The target is an integron-associated effector binding protein from the Terrabacteria group, or possibly one domain of it.

Target sequence: MEFKINPYIGAGRVLLGMTPNEVQEALGAYPKKKFRKFKDDDFETDSYEWCYVYYKEPGICEAIEFHAPSSVTFNEQNLLGRPYAEVRDILKQYDDTLQFEESGLTSIRFGFGLYAPFAGDEPSEPVEGVIVFEKGYYD

Starting minibinder: SEELLRRMRAILDRLLSLVRNGEDAEVVLRDENGEVLYEVEVDEENRPDALRRFHHIYLRRVKRAQ

Co-folded model of the target and the binder:
Amino acid sequence: MEFKINPYIGAGRVLLGMTPNEVQEALGAYPKKKFRKFKDDDFETDSYEWCYVYYKEPGICEAIEFHAPSSVTFNEQNLLGRPYAEVRDILKQYDDTLQFEESGLTSIRFGFGLYAPFAGDEPSEPVEGVIVFEKGYYD
Amino acid sequence: SEELLRRMRAILDRLLSLVRNGEDAEVVLRDENGEVLYEVEVDEENRPDALRRFHHIYLRRVKRAQ
Repeated sequence: MEFKINPYIGAGRVLLGMTPNEVQEALGAYPKKKFRKFKDDDFETDSYEWCYVYYKEPGICEAIEFHAPSSVTFNEQNLLGRPYAEVRDILKQYDDTLQFEESGLTSIRFGFGLYAPFAGDEPSEPVEGVIVFEKGYYD
Repeated sequence: SEELLRRMRAILDRLLSLVRNGEDAEVVLRDENGEVLYEVEVDEENRPDALRRFHHIYLRRVKRAQ
């Protein structure tokens, strides 16, 4: 299934602000599993074949975290499964304000981040996740 | 708190080590009062997911603290 990032709106058919039922309808599937959050989190996370869906009060999607075997694109560029350094260098052309950390990067400008657990010491290893998030997600 | 973030970073490093080494373990995070905040039994099926999920939670708290 292909998910085209639309910054701060969603990816493919799954939109930020959707309820769990609306996400189920958009994906045409039930979640495979629900995760118990940290003790101080209010909402469970839904796990789908393609992604995790994170919710906030009053039960709406605040972020979507894609993993294999999904196809996630930004500006016609596939993000998952490519060498992190390759994707990083492409994204630098679109966003000169990228935030880098040991396990990936975050584009606040475009409302998504890359998860690459080996980014800090093995940047040729692949991007393993892409999180699309709402405005204010890190506020 | 700064102490909680330190403990979360230790868990993240532990999970990364488990992924790199292909190892299984029980991973537990406690708050400053000793209460369990997070617990997972890591095995071959969930090892990458355990790291990814915890990394997301950790990163969010770090960025919100800045």

Every structure and outcome here is a computed prediction, and none comes from a lab measurement.

The first candidate, K63T, is predicted to bind more weakly than the parent sequence, meaning the best design so far, here the starting minibinder. K63, in the binder's second helix, hydrogen-bonds to target Q99 and lies against T106 and Y138. Threonine keeps only the Y138 contact, probably because it is too short to reach the others. Binder R61 also loses a salt bridge to target D40, and the mutation is dropped.

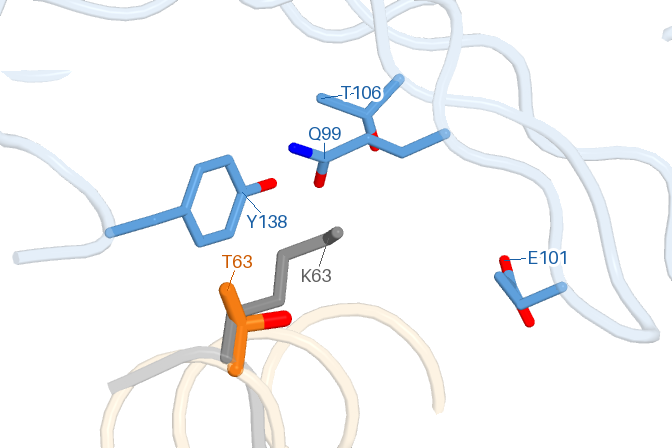
K63T near target Q99, E101, T106 and Y138, with the old side chain in gray, the new one in orange and target residues in blue. In every panel, a dashed line is a polar contact in that particular model; the discussion ignores those that don't recur across predictions.

Per the model, D49Q probably impairs recognition of the target severely. Binder D49, in the second helix, hydrogen-bonds to target Y52, while the glutamine variant cannot be placed reliably on the target. A short carboxylate is a good acceptor for a tyrosine hydroxyl, so either the added length or the lost charge could be responsible.

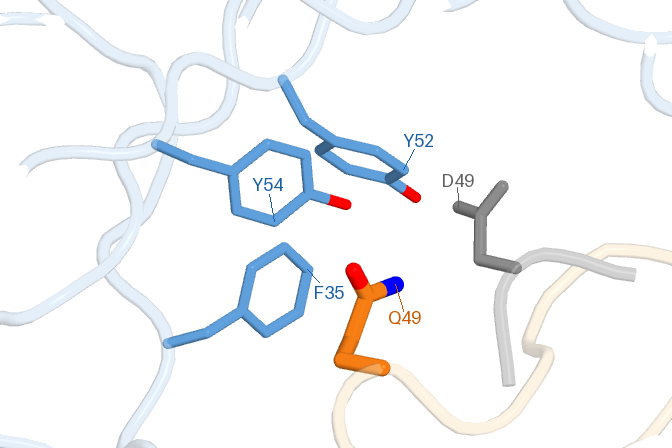
D49Q laid onto the parent's pose, with target F35, Y52 and Y54.

For binding to the target, L37R is predicted to be highly detrimental. L37, in the binder's second strand, makes a backbone-to-backbone hydrogen bond with target K39 and rests against that residue. The variant has no dependable docked structure, but a positive charge placed beside a lysine is a plausible cause.

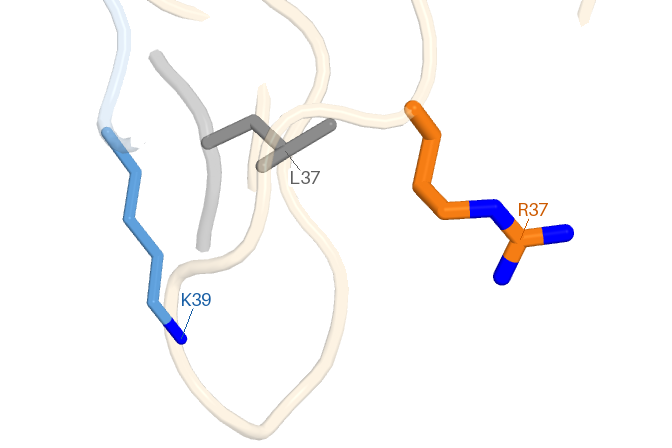
L37R laid onto the parent's pose, beside target K39.

Applied to the parent sequence, R64D is expected to disfavor binding strongly. Near the end of the second helix, binder R64 hydrogen-bonds to the backbone of target Y137 and D139 and lies along Y138 and D139. With aspartate, no convincing complex emerges. Its side chain cannot donate hydrogen bonds as arginine does, and it may repel D139.

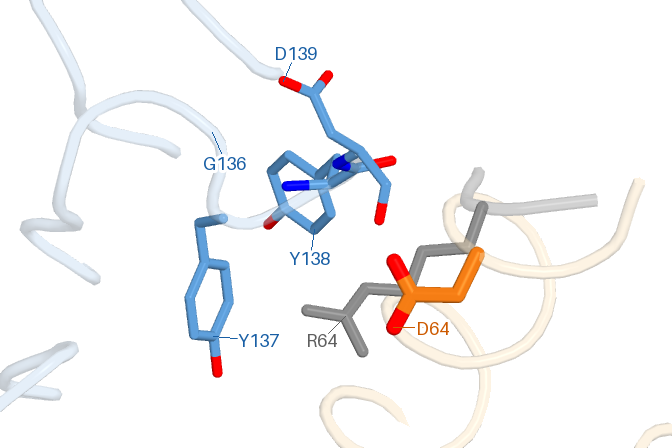
R64D overlaid on the parent's pose, with target G136, Y137, Y138 and D139.

With R53V, predicted binding falls sharply. Binder R53 reaches from the second helix to touch target F35 and hydrogen-bond to the backbone of R36. The variant's position on the target is uncertain. Valine lacks both the reach and the polar tip, and its branched shape may also suit the helix poorly.

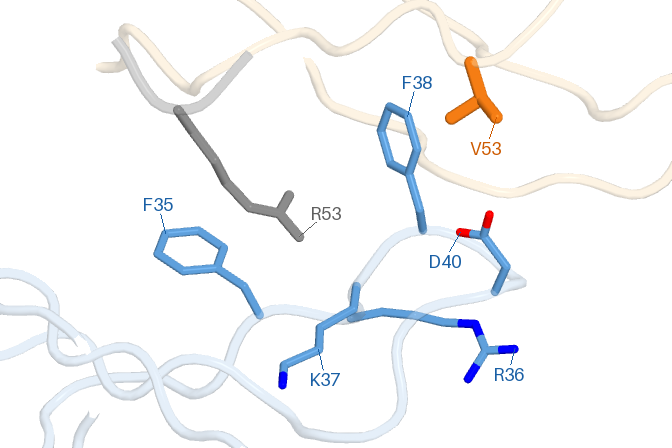
R53V on the parent's pose, with target F35, R36, K37, F38 and D40.

The L59F variant is expected to bind far more weakly than the parent sequence. Binder L59, in the second helix, leans on target E101, and the complex becomes doubtful with phenylalanine there. That contact says little about the cause, though a rigid ring may not fit where leucine does.

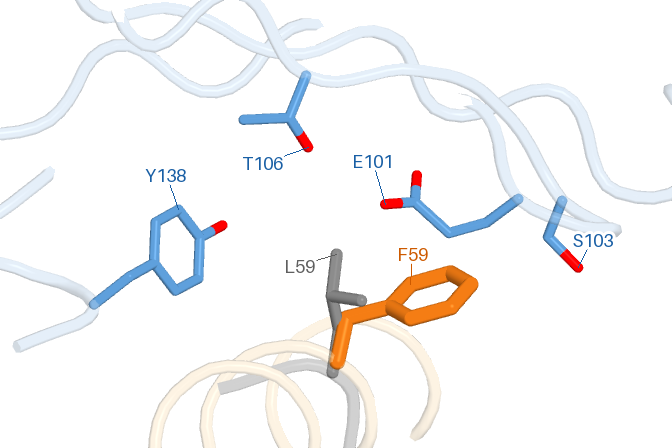
L59F with target E101, S103, T106 and Y138.

Per the model, F54Y probably does great harm to recognition. F54, in the second helix, is one of several binder residues gathered around target F38, along with M8, L29, Y38 and I57. Adding just a hydroxyl leaves no trustworthy binding mode, perhaps because a polar group is costly to bury in this largely nonpolar cluster.

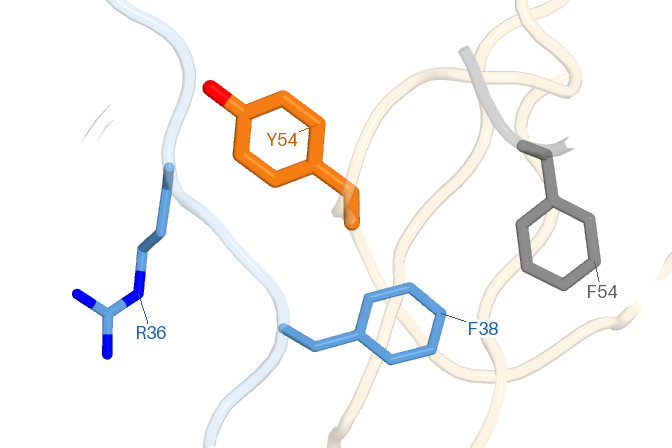
F54Y laid onto the parent's pose, with target R36 and F38.

D49N is computed to be very detrimental to binding. Asparagine is about the size of the binder aspartate that hydrogen-bonds to target Y52, yet this candidate also fails to dock convincingly. Since both amides fare badly, the negative charge probably matters at this position, beyond any effect of length.

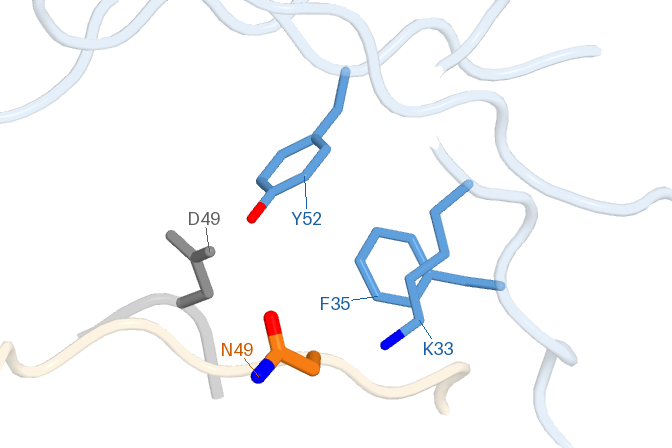
D49N overlaid on the parent's pose, with target K33, F35 and Y52.

Applied to the parent sequence, L51F heavily disfavors modelled binding. Binder L51, in the second helix, only grazes target Y115 and P117, yet the variant has no reliable placement. Such light contacts do not explain the loss, although the larger ring might crowd the interface or the binder's own core.

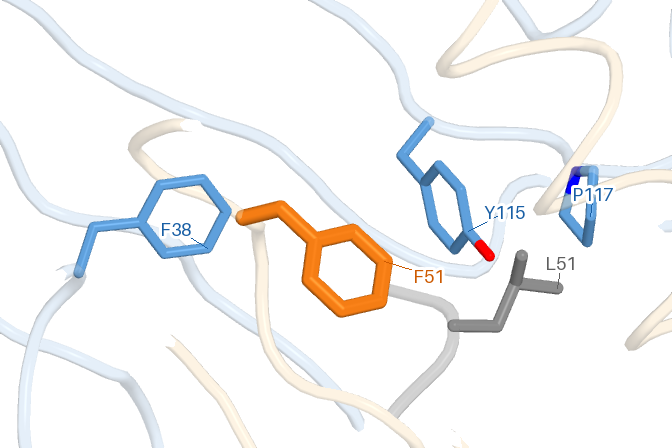
L51F on the parent's pose, with target F38, Y115 and P117.

With R52T, expected binding drops steeply. Binder R52 extends from the second helix across target Y52, E65, H67 and Y115, a patch of rings and an acid that suits a long, flat-tipped cation. Threonine probably cannot span this patch, and the model finds no credible arrangement for the variant.

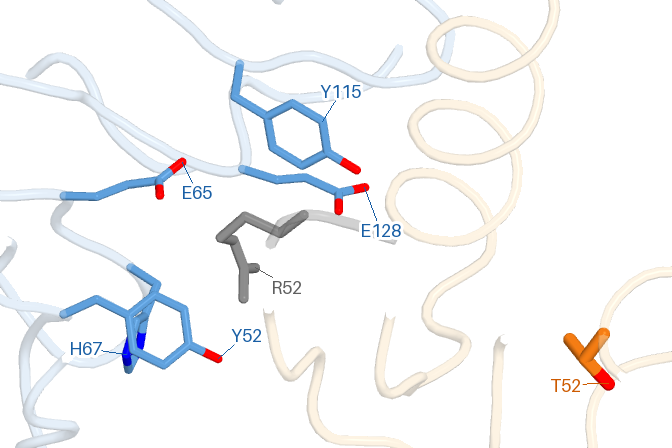
R52T laid onto the parent's pose, with target Y52, E65, H67, Y115 and E128.

The H55I variant is predicted to bind more strongly than the parent sequence, which up to here is still the starting design. Binder H55, in the second helix, sits against target S103 and Y115 and hydrogen-bonds to S103. Isoleucine gives up the hydrogen bond but touches both residues, which suggests that a nonpolar fit beside the Y115 ring is worth more. Elsewhere, binder V36 replaces L37 in resting against target K39, binder I57 meets target K37, and the salt bridge from binder R61 to target D40 disappears. H55I is carried forward into the parent sequence.

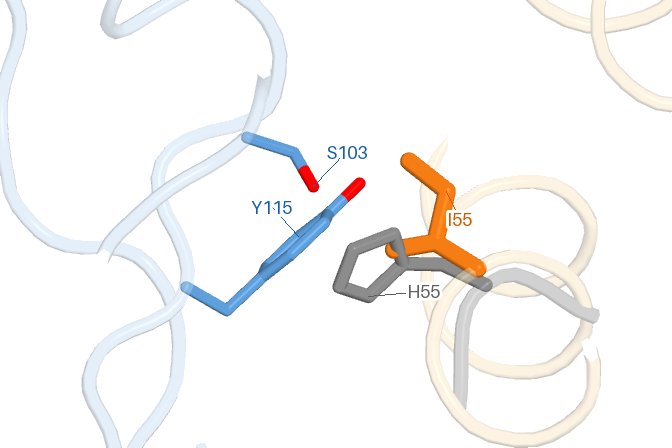
H55I beside target S103 and Y115.

Per the model, L37I probably leaves recognition intact. In the current parent, binder L37 touches target F38 and keeps its backbone hydrogen bond to K39. Isoleucine does both as well, as seems reasonable for a nonpolar side chain of the same size. The parent keeps leucine.

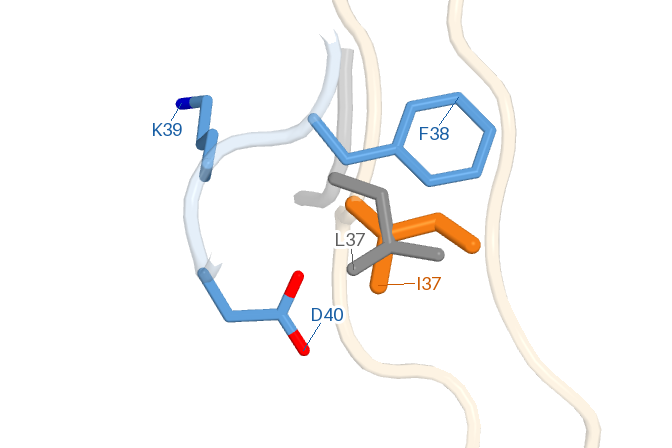
L37I with target F38, K39 and D40.

For binding to the target, E35R is predicted to be neutral. E35 lies in a binder loop with no consistent target contact, and arginine merely brushes target D40. The position seems too peripheral for this charge reversal to matter, and the mutation is not kept.

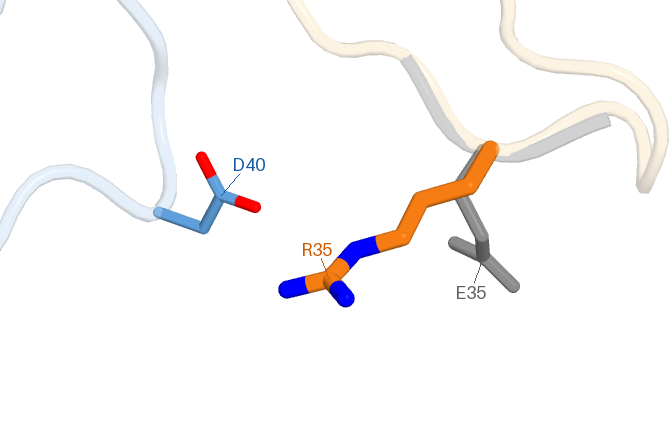
E35R near target D40.

Applied to the parent sequence, R60Y is binding-neutral in the model. Binder R60, in the second helix, forms a salt bridge with target E62, hydrogen-bonds to the Y137 backbone and lies against Y137 and Y138. Tyrosine loses both polar links but stays against the two tyrosines, while binder K63 gains contact with target E101 and binder F54 leaves target F38. Covering the aromatic pair may be enough here, or the gains and losses may cancel. R60 stays.

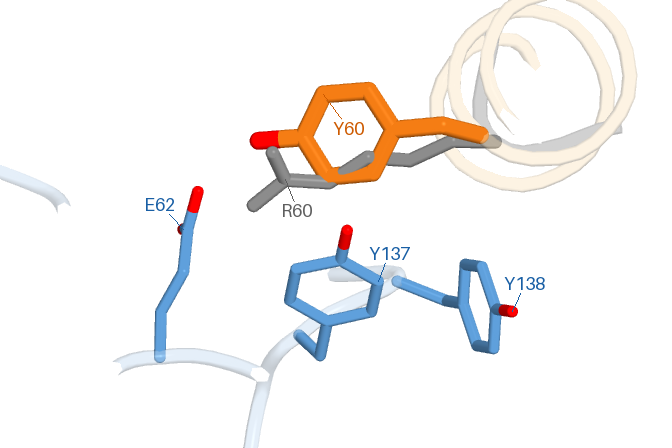
R60Y with target E62, Y137 and Y138.

With P48W, predicted binding stays about where it is. Binder P48, early in the second helix, has no steady hold on the target, whereas tryptophan reaches target F118 and E128. Binder L16 and L51 gain contact with target P117, but binder R52 trades target E65 and Y115 for Y52, and binder F54 parts from target F38. The added surface seems to be offset by these shifts, so the parent is unchanged.

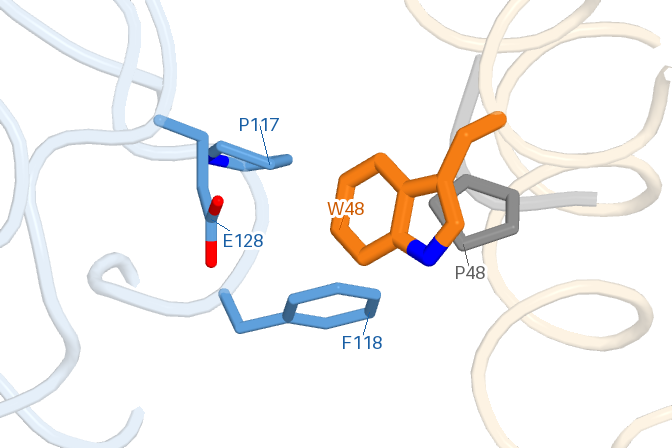
P48W with target P117, F118 and E128.

The Y38W variant is expected to bind more tightly than the parent sequence. Binder position 38, in the second strand, lies against target F38 with either side chain, and the broader indole may cover that ring more fully. Binder K63 gains contact with target E101 and binder F54 loses target F38, but the same shifts accompany the neutral R60Y, so they are unlikely to explain the gain alone. Y38W joins H55I in the parent sequence.

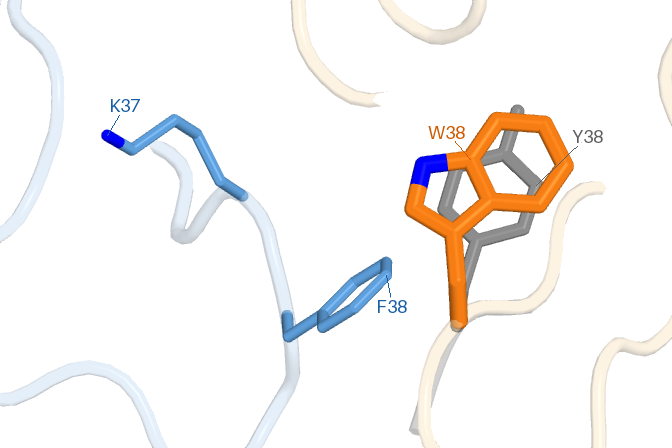
Binder Y38W beside target K37 and F38.

Per the model, R20Y probably weakens recognition greatly. R20, in the binder's first helix, lies over target F118 and forms salt bridges with D121 and E122. Tyrosine loses the bridges and only skims F118, and binder K63 slips away from target E101. This acidic patch appears to need a positive partner, so arginine is retained.

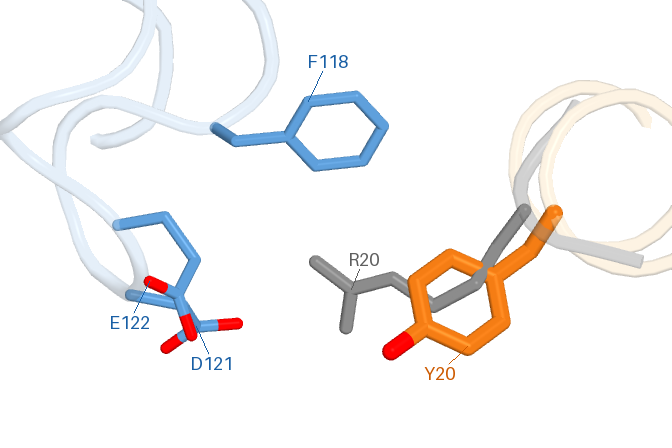
R20Y with target F118, D121 and E122.

For binding to the target, L37F is expected to be detrimental. Phenylalanine keeps the contact with target F38 and the backbone bond to K39, and it also presses against K39 and D40. Binder E35 and R61 gain salt bridges to target K39 and D40 respectively, binder F54 returns to target F38, and binder R60 is no longer close to the like-charged target K37. However, binder L29 loses target F38 and binder V36 loses target K39. The contacts give no clear explanation, though the ring may displace neighbors that fit better. The mutation is discarded.

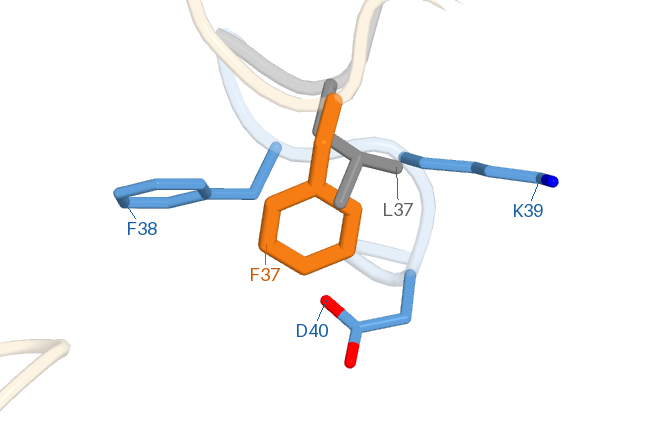
L37F with target F38, K39 and D40.

The best design overall carries H55I and Y38W. It is predicted to bind far better than the starting minibinder, and its interface is modelled with confidence.

Final sequence: SEELLRRMRAILDRLLSLVRNGEDAEVVLRDENGEVLWEVEVDEENRPDALRRFIHIYLRRVKRAQ

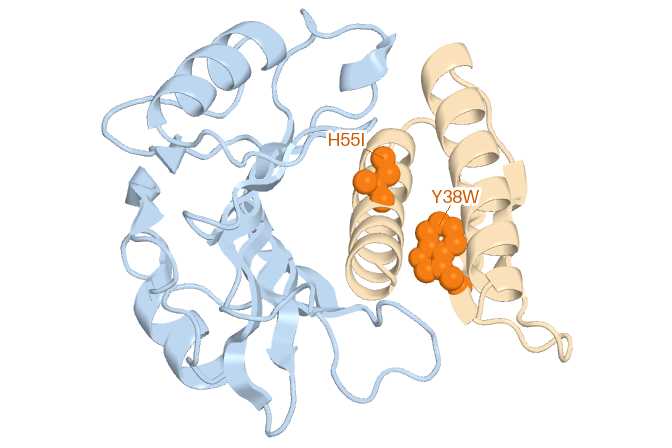
The whole final complex, with the target in pale blue, the binder in pale orange, and the H55I and Y38W side chains as orange spheres.

The predictions favor a binder that surrounds target F38 with nonpolar side chains, here M8, L29, L37, W38 and I57. Tryptophan is preferred to tyrosine at binder position 38, and leucine or isoleucine suits position 37, whose backbone pairs with target K39. At binder position 55, facing target S103 and Y115, isoleucine is preferred to histidine.

They also favor keeping a set of charged binder residues, each matched to a part of the target: R20 for F118, D121 and E122; D49 for Y52; R52 for E65, H67 and Y115; R53 for F35; K63 for Q99, E101, T106 and Y138; and R64 for the tail from Y137 to D139. Binder position 60 accepts arginine or tyrosine, and positions 35 and 48 tolerate the mutations tried without benefit.

The changes to avoid in the binder, as far as the predictions go, are short side chains at 52, 53, 63 or 64, tyrosine in place of R20 or F54, an amide in place of D49, arginine at 37, and phenylalanine in place of L37, L51 or L59.